An arginine stood on a helix of this target, an EAL domain-containing protein, offering a positive charge beside a largely hydrophobic patch of leucines, prolines and a phenylalanine. Facing it was a helical minibinder of 89 residues.

The target sequence: MYTVLPSPLLHAITGLRFQPLVDLHSGQAVAHEVLVEIHNVNLDALFASLPTRSALQIFFWQANTLLQMPDKGQYWLNLPADQLLDAKAIDLLLALRHQQRLTIEIQDPLTVTRMSAAEQRGIHHALLQLKGAGWKIWLDDLTQELADDYARLALPVDGIKLDRSELSSPARFDTLVHFVREKIARAVVVEGIETAQDLQRACASGARFGQGFLWPESRIDASVTV

The starting binder: GLKTHEVFLGGEWYRVTYPASLFAEYLKAFSHFSDVDAFLKDEEATIAEMEFVIAYLEMKIRETRNPQLREVYEAARRLVKEKLARRRQ

This is the structural model for those sequences.
Amino acid sequence: MYTVLPSPLLHAITGLRFQPLVDLHSGQAVAHEVLVEIHNVNLDALFASLPTRSALQIFFWQANTLLQMPDKGQYWLNLPADQLLDAKAIDLLLALRHQQRLTIEIQDPLTVTRMSAAEQRGIHHALLQLKGAGWKIWLDDLTQELADDYARLALPVDGIKLDRSELSSPARFDTLVHFVREKIARAVVVEGIETAQDLQRACASGARFGQGFLWPESRIDASVTV
Amino acid sequence: GLKTHEVFLGGEWYRVTYPASLFAEYLKAFSHFSDVDAFLKDEEATIAEMEFVIAYLEMKIRETRNPQLREVYEAARRLVKEKLARRRQ
């Protein structure tokens, strides 16, 4: 039985949104990034300002909800990087079964670069624990400006999602993809693919997967159950 | 028929009577109050979280027709507002 983190915040959730991650060679979705849908647009700004521990509560609610579904889909769930320094959070992640269906997408790569060396070693240790327990782990929103830092940090991640802003600089983009594959992680997701030209650019870069408006999201109704 | 449920919130008991046909809807509300009660005891709760919870409770107060249920939502909002006020001192 998975531990559910109680929170009155979860009662505002009305559904789950699924954004496809597409294998650029086959053109088929191989996984979905999962986001929550909130009751009222007037709550959106307040929701966006919630602390990172709220994202942990949402992570586990999403995980429990998805694992109870009969399908065998592959789902990527967002986790703020600072939660990797919370021993209670790590204990809960290690206890969660069915990780083979779930991938952790680590948010806010800039924050890690601003951490102390001791904290960065803590992140590294936590990731080794999670990978040793069979978790798949990806880093979100990497930019050109952070690439050297992440090559130095050498975090044990399975892959990198490039920030959507990087696709707009074609010559620099190819160089960034090659650098990431050589120095950080072999697998790359290109975000922000909205047009056929964006897709062609992503395919030419050597990236493995793509994400963006070109592939519309889907949703289901979902709410806190008792 | 009618069902009655007792809600424990902020050290007080509230009684809510509702149509049995709405059991699933009311069960969600009761779960919400249980989560608010735990939140009231959470020393790590942030200002942003309290503001979100208050805003959502205000919406529930406006849409709730059952006077007994609305009373519990109003109590929940008051208690979280008191918690917020203590944090800002």
């Amino acid at each position: 039985m998975y531990t559910v983190l109680p929170s009155p915040l979860l009662h505002a959730i009305t559904g789950l949104r699924f954004q496809p991650l597409v294998d650029l060679h086959s053109g088929q979705a191989v996984a979905h990034e999962v986001l929550v849908e909130i009751h009222n647009v007037n709550l959106d700004a307040l929701f966006a300002s919630l602390p990172t521990r709220s994202a942990l509560q949402i992570f586990f609610w999403q995980a429990n909800t998805l694992l109870q579904m009969p399908d065998k889909g592959q789902y990527w769930l967002n986790l703020p990087a600072d939660q990797l320094l919370d021993a209670k959070a790590i204990d809960l992640l290690l206890a969660l079964r069915h990780q083979q269906r779930l991938t952790i997408e680590i948010q806010d790569p800039l924050t890690v670069t601003r951490m102390s060396a001791a904290e960065q070693r803590g992140i590294h240790h936590a990731l080794l624990q999670l990978k040793g327990a069979g978790w798949k782990i990806w880093l979100d929103d990497l930019t050109q400006e952070l690439a050297d830092d992440y090559a130095r940090l050498a975090l044990p991640v399975d892959g990198i999602k490039l920030d959507r802003s990087e696709l707009s600089s074609p010559a620099r983009f190819d160089t960034l993809v090659h650098f990431v594959r050589e120095k950080i992680a072999r697998a790359v997701v290109v975000e922000g693919i909205e047009t056929a030209q964006d897709l062609q650019r992503a395919c030419a870069s050597g990236a493995r997967f793509g994400q963006g408006f070109l592939w519309p999201e889907s949703r289901i109704d979902a709410s806190v159950t008792v | 028929g009618l069902k009655t449920h007792e809600v424990f919130l902020g050290g007080e008991w509230y009684r809510v009577t509702y149509p049995a046909s709405l059991f699933a809807e009311y069960l969600k509300a009761f779960s919400h109050f249980s989560d608010v009660d735990a939140f009231l005891k959470d020393e790590e709760a942030t200002i942003a979280e309290m503001e979100f919870v208050i805003a959502y409770l205000e919406m529930k107060i406006r849409e709730t027709r059952n006077p007994q249920l609305r009373e519990v939502y109003e109590a929940a909002r008051r208690l979280v507002k008191e918690k917020l006020a203590r944090r800002r001192q």

All the structures and outcomes here were computed, and no affinity was measured. Each design was compared with the parent sequence, meaning the best one up to that point. Mutations always refer to the binder.

We begin with E44T, E49L and Y56F. E44 grazed that arginine, the target's R53. E49 formed a salt bridge with it, hydrogen-bonded to S54 and lay against L9 and P51, while Y56 rested on H11 and A12 and hydrogen-bonded to the H11 backbone. Predicted binding went down sharply, and no reliable pose emerged. Leucine cannot make a salt bridge, a plausible cause, though any of the three mutations could have contributed.

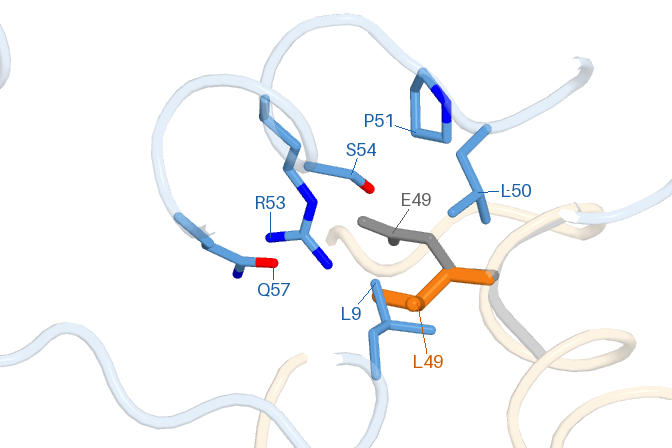
E49L overlaid on the parent's pose near target P51, R53 and S54, with the old side chain gray, the new one orange and target residues blue. In every panel, a dashed line is a polar contact in that particular model; the text follows the consensus of the predictions, so the two can differ.

The second design combined H32F and Y56L. In the binder's first helix, H32 lay against the target's P8 and H11; in the second, Y56 held its backbone hydrogen bond to H11. The computed call was a gain, and this became the parent sequence. F32 kept the histidine's partners. L56 gave up the hydrogen bond but stayed on H11 and A12 and reached L43. Both mutations made the face more hydrophobic, which probably suited this patch, but their shares could not be separated.

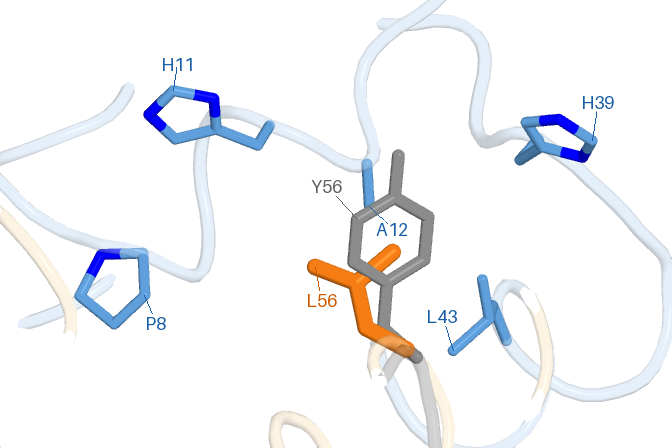
Y56L with target H11, A12 and L43.

Next came V36L and L56K. V36 only brushed the target's P8, whereas L56 sat against H11, A12 and L43. Once these were introduced, the model expected a much weaker binder. L36 settled onto P8, and K56 hydrogen-bonded to the H11 backbone but left A12; the bond from binder K28 to target S223 also disappeared. Putting a charge among nonpolar residues may have cost more than the new contacts returned.

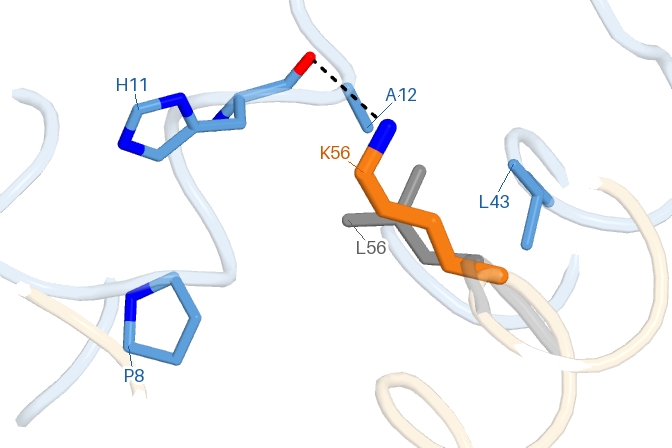
L56K with target P8, H11, A12 and L43.

A45K, E49D and M59L followed. A45 sat at the fringe of the target's R53, E49 engaged P51, R53 and S54, and M59 leaned on H39. The variant was predicted to reduce affinity greatly, and it had no trustworthy pose. Aspartate keeps the charge with less reach, and a lysine near R53 could repel it, so there was more than one suspect.

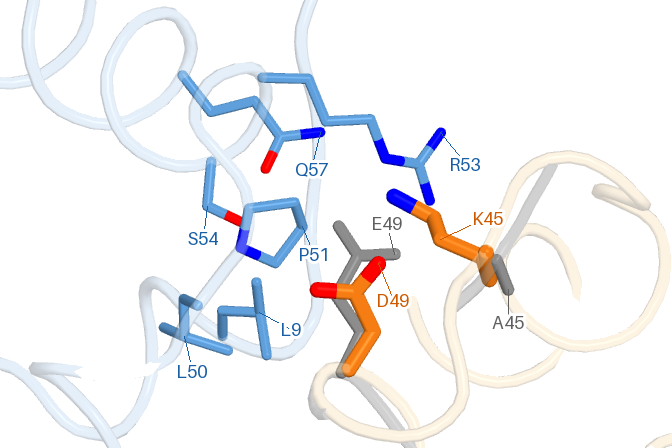
E49D and A45K overlaid on the parent's pose near target P51, R53 and S54.

K81R changed a residue in the binder's third helix that had no persistent contact with the target. The expected effect on affinity was essentially none. The arginine found no partner either, as one might expect of a like-for-like swap away from the interface, and the parent sequence stayed.

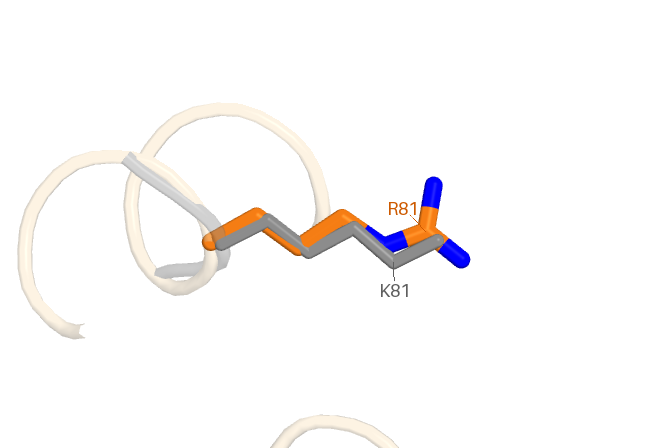
K81R, with no target residue close enough to draw.

Then came S31A, A45K and F52M. S31 touched the target's V226 and A45 skirted R53, while F52 nestled in a pocket formed by L9, A12, L43, L46, F47 and L50. These mutations made the design bind far worse in the prediction, leaving its placement uncertain. Flexible methionine may fill that pocket less well than a flat ring, although it was not tested alone.

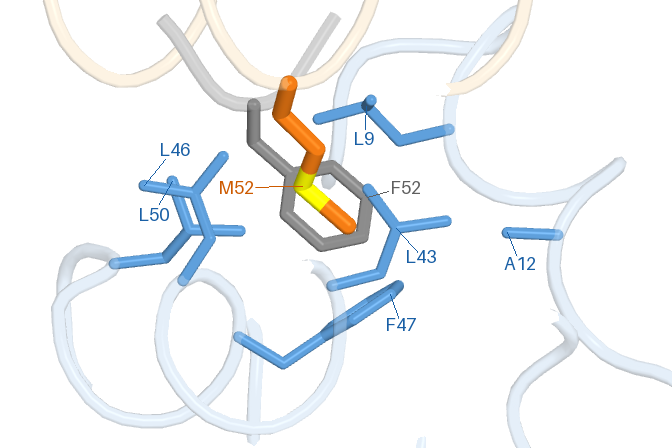
F52M with target L9, A12, L43, L46, F47 and L50.

Another design carried F32S, E44N and A55N. F32 covered the target's P8 and H11, E44 was marginally near R53, and A55 just reached L43 and L46. Modelled binding fell steeply, with no dependable complex to inspect. Serine would leave P8 less covered, and asparagine at 55 would bring a polar group toward the leucines; either might have hurt.

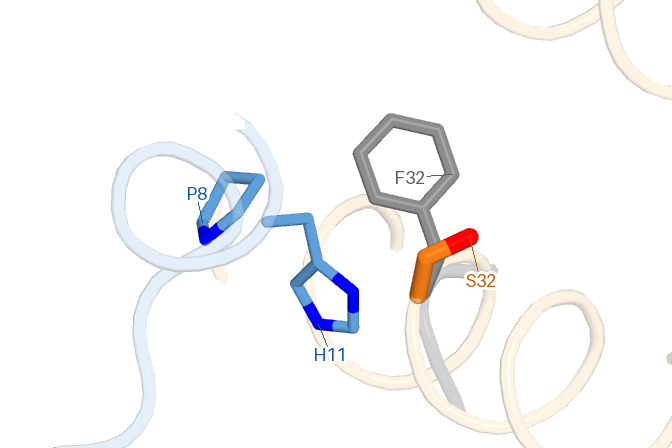
F32S overlaid on the parent's pose beside target P8 and H11.

F23Q, M59Q and E71R were tried together. Of the old residues, only M59 had a lasting contact, with the target's H39. The predicted call was a gain, and all three mutations were carried forward. Q59 lay against N40 and hydrogen-bonded to it, while binder V36 and A38 picked up target P8 and P6. An amide pairing with an amide at the polar rim is an appealing explanation, but Q23 and R71, still off the interface, could have acted indirectly.

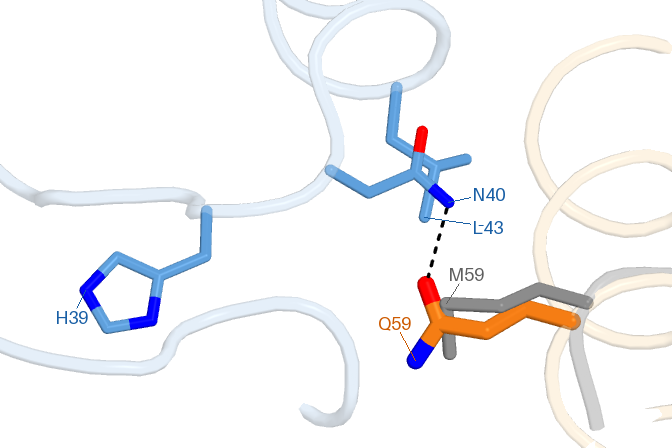
M59Q with target H39, N40 and L43.

The next mutations were K28R, A45V and Q59E. K28 hydrogen-bonded to the target's S223, A45 lay at the edge of R53, and Q59 was paired with N40. With these in place, the binder was expected to be weaker. R28 and V45 made only glancing contacts, and E59 lost the hydrogen bond, merely skimming N40 and L43. A new backbone hydrogen bond between binder E44 and target R53 did not rescue the design. Perhaps the rim preferred a neutral side chain at 59.

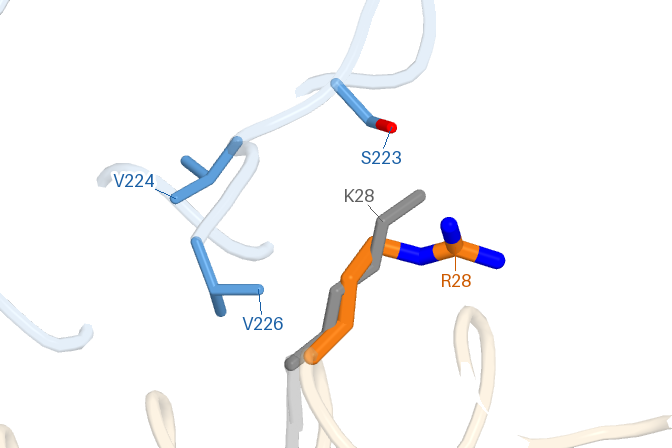
K28R with target S223, V224 and V226.

E49N was made alone, replacing the glutamate that met the target's P51, R53 and S54. It was computed to be a strongly affinity-reducing change, and no credible pose remained. Here the loss belonged to one position. Asparagine is shorter and uncharged, and the earlier designs with leucine or aspartate also fit the inference that both charge and reach mattered.

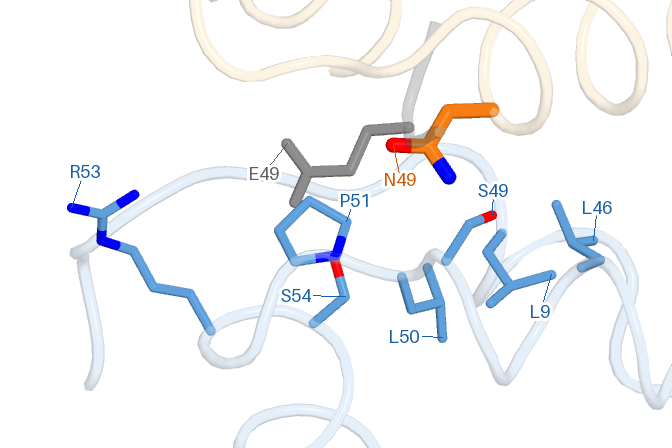
E49N with target L9, P51, R53 and S54.

K28R was then tested by itself, again replacing the lysine bonded to the target's S223. Its predicted effect on affinity was beneficial, and it joined the parent sequence. R28 lost that bond and only brushed H11, S223, V224 and V226, and binder A38 slipped off P6, so the contacts did not explain the gain. The result did suggest that A45V, Q59E or both had caused the earlier loss.

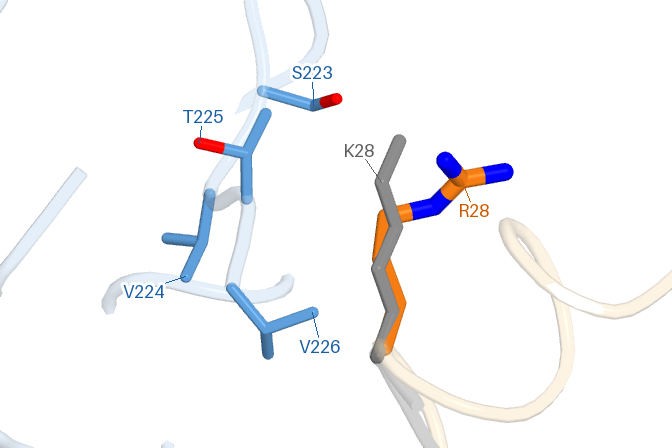
K28R with target S223, V224, T225 and V226.

F32L, F52H and K60L came next. F32 lay on the target's P8 and H11, F52 filled the hydrophobic pocket, and K60 scarcely reached H11. The model had this design binding much worse. L32 kept the same partners, and L60 had none. H52 hydrogen-bonded to the S49 backbone and touched P51 but lost A12, L43 and F47, while binder E49 lost its bond to S54. The polar ring seemed to have drifted out of the pocket, and a new salt bridge from binder E44 to target K88 did not compensate.

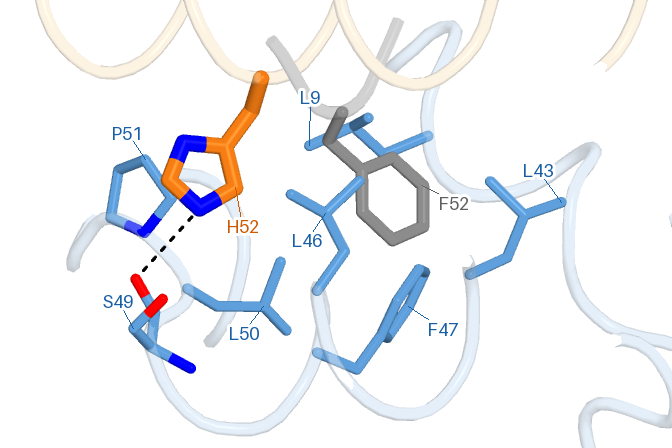
F52H with target L9, L43, L46, F47, S49, L50 and P51.

D35Y was paired with F52I. D35 sat against the target's S7 and P8 and hydrogen-bonded to H11, and F52 occupied its pocket. Predicted binding dropped a long way. Y35 spread over L5, P6, P8 and H11, now bonding to the P6 backbone. I52 kept L43, L46 and L50 and gained P8, but lost L9, A12 and F47, and binder F32 and F39 came off P8. The interface had apparently shifted, whether pushed by the larger tyrosine or loosened by the smaller isoleucine.

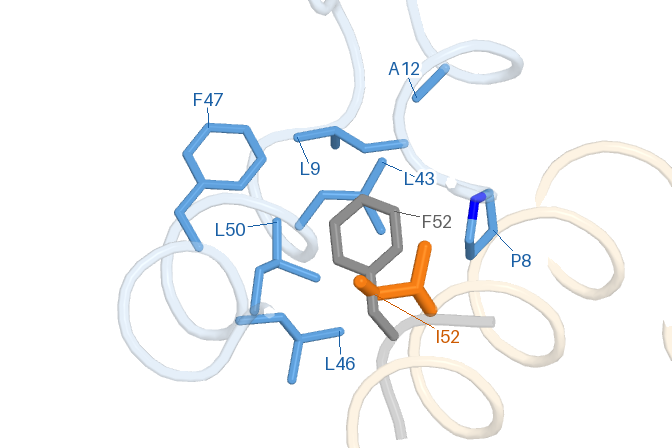
F52I with target P8, L9, A12, L43, L46, F47 and L50.

In another design, D42E, F52Y and L56A changed the loop aspartate that formed a salt bridge with the target's R53, the pocket phenylalanine, and the leucine on H11, A12 and L43. The computed call was a heavy loss, without a convincing pose. Tyrosine would bring a hydroxyl into nonpolar surroundings, alanine would leave a gap, and glutamate might misplace the charge; these possibilities could not be told apart.

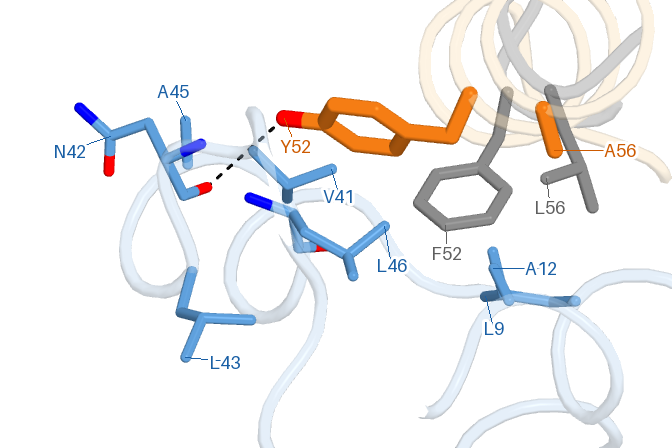
F52Y and L56A with target L9, A12, L43 and L46.

F32Y, E49K and E51D altered the ring on the target's P8 and H11, the glutamate bridging to R53, and a glutamate only just touching L46. Once they were introduced, the binder was predicted to be far weaker, and the model could not place it reliably. Lysine at 49 would set a positive charge against R53, the likeliest culprit given what E49N had done alone.

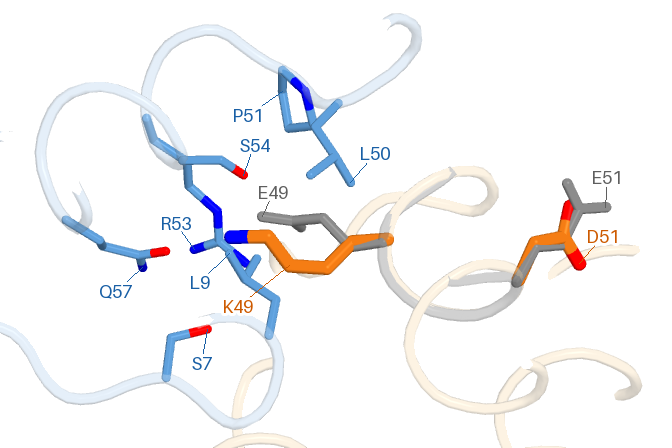
E49K and E51D overlaid on the parent's pose near target P51, R53 and S54.

S31N, A45S and F52R replaced a serine lightly touching the target's H11 and V226, the alanine near R53, and the pocket phenylalanine. In the calculation, this variant reduced affinity severely and yielded no settled pose. Burying arginine among leucines would be costly, which probably mattered more than the two peripheral mutations.

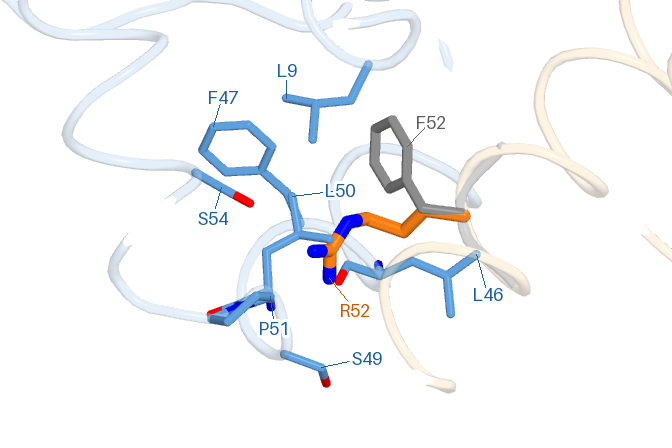
F52R with target L9, L46, F47 and L50.

The best design overall was therefore the one completed by K28R alone, which also carried F23Q, H32F, Y56L, M59Q and E71R. It was predicted to bind far better than the start, with a confidently modelled interface.

Its sequence: GLKTHEVFLGGEWYRVTYPASLQAEYLRAFSFFSDVDAFLKDEEATIAEMEFVIALLEQKIRETRNPQLRRVYEAARRLVKEKLARRRQ

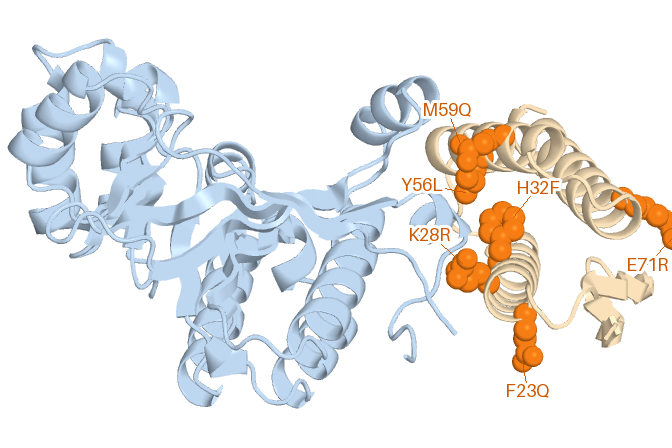
The final complex, with the target pale blue, the binder pale orange and side chains that differ from the start as orange spheres.

So what did this target want? The predictions favored phenylalanine at binder position 52, in the pocket of L9, A12, L43, L46, F47 and L50. Every design replacing it fared much worse, though each had other mutations too. They also favored glutamate at 49, reaching the target's R53 and S54, with binder D42 supplying another salt bridge to R53.

Around those anchors, the favored binder had hydrophobic F32, F39 and V53 over the target's P8, and L56 against H11, A12 and L43. At the edges, binder D35 and Q59 hydrogen-bonded to H11 and N40, while L27 rested on V226 and T46 on P51. Arginine was preferred to lysine at 28, for no evident structural reason. The predictions argued against shortening, neutralizing or reversing the charge-bearing side chain at 49, against polar or differently shaped residues at 52, and, more tentatively, against a charge at 56 or 59 or a small polar residue at 32.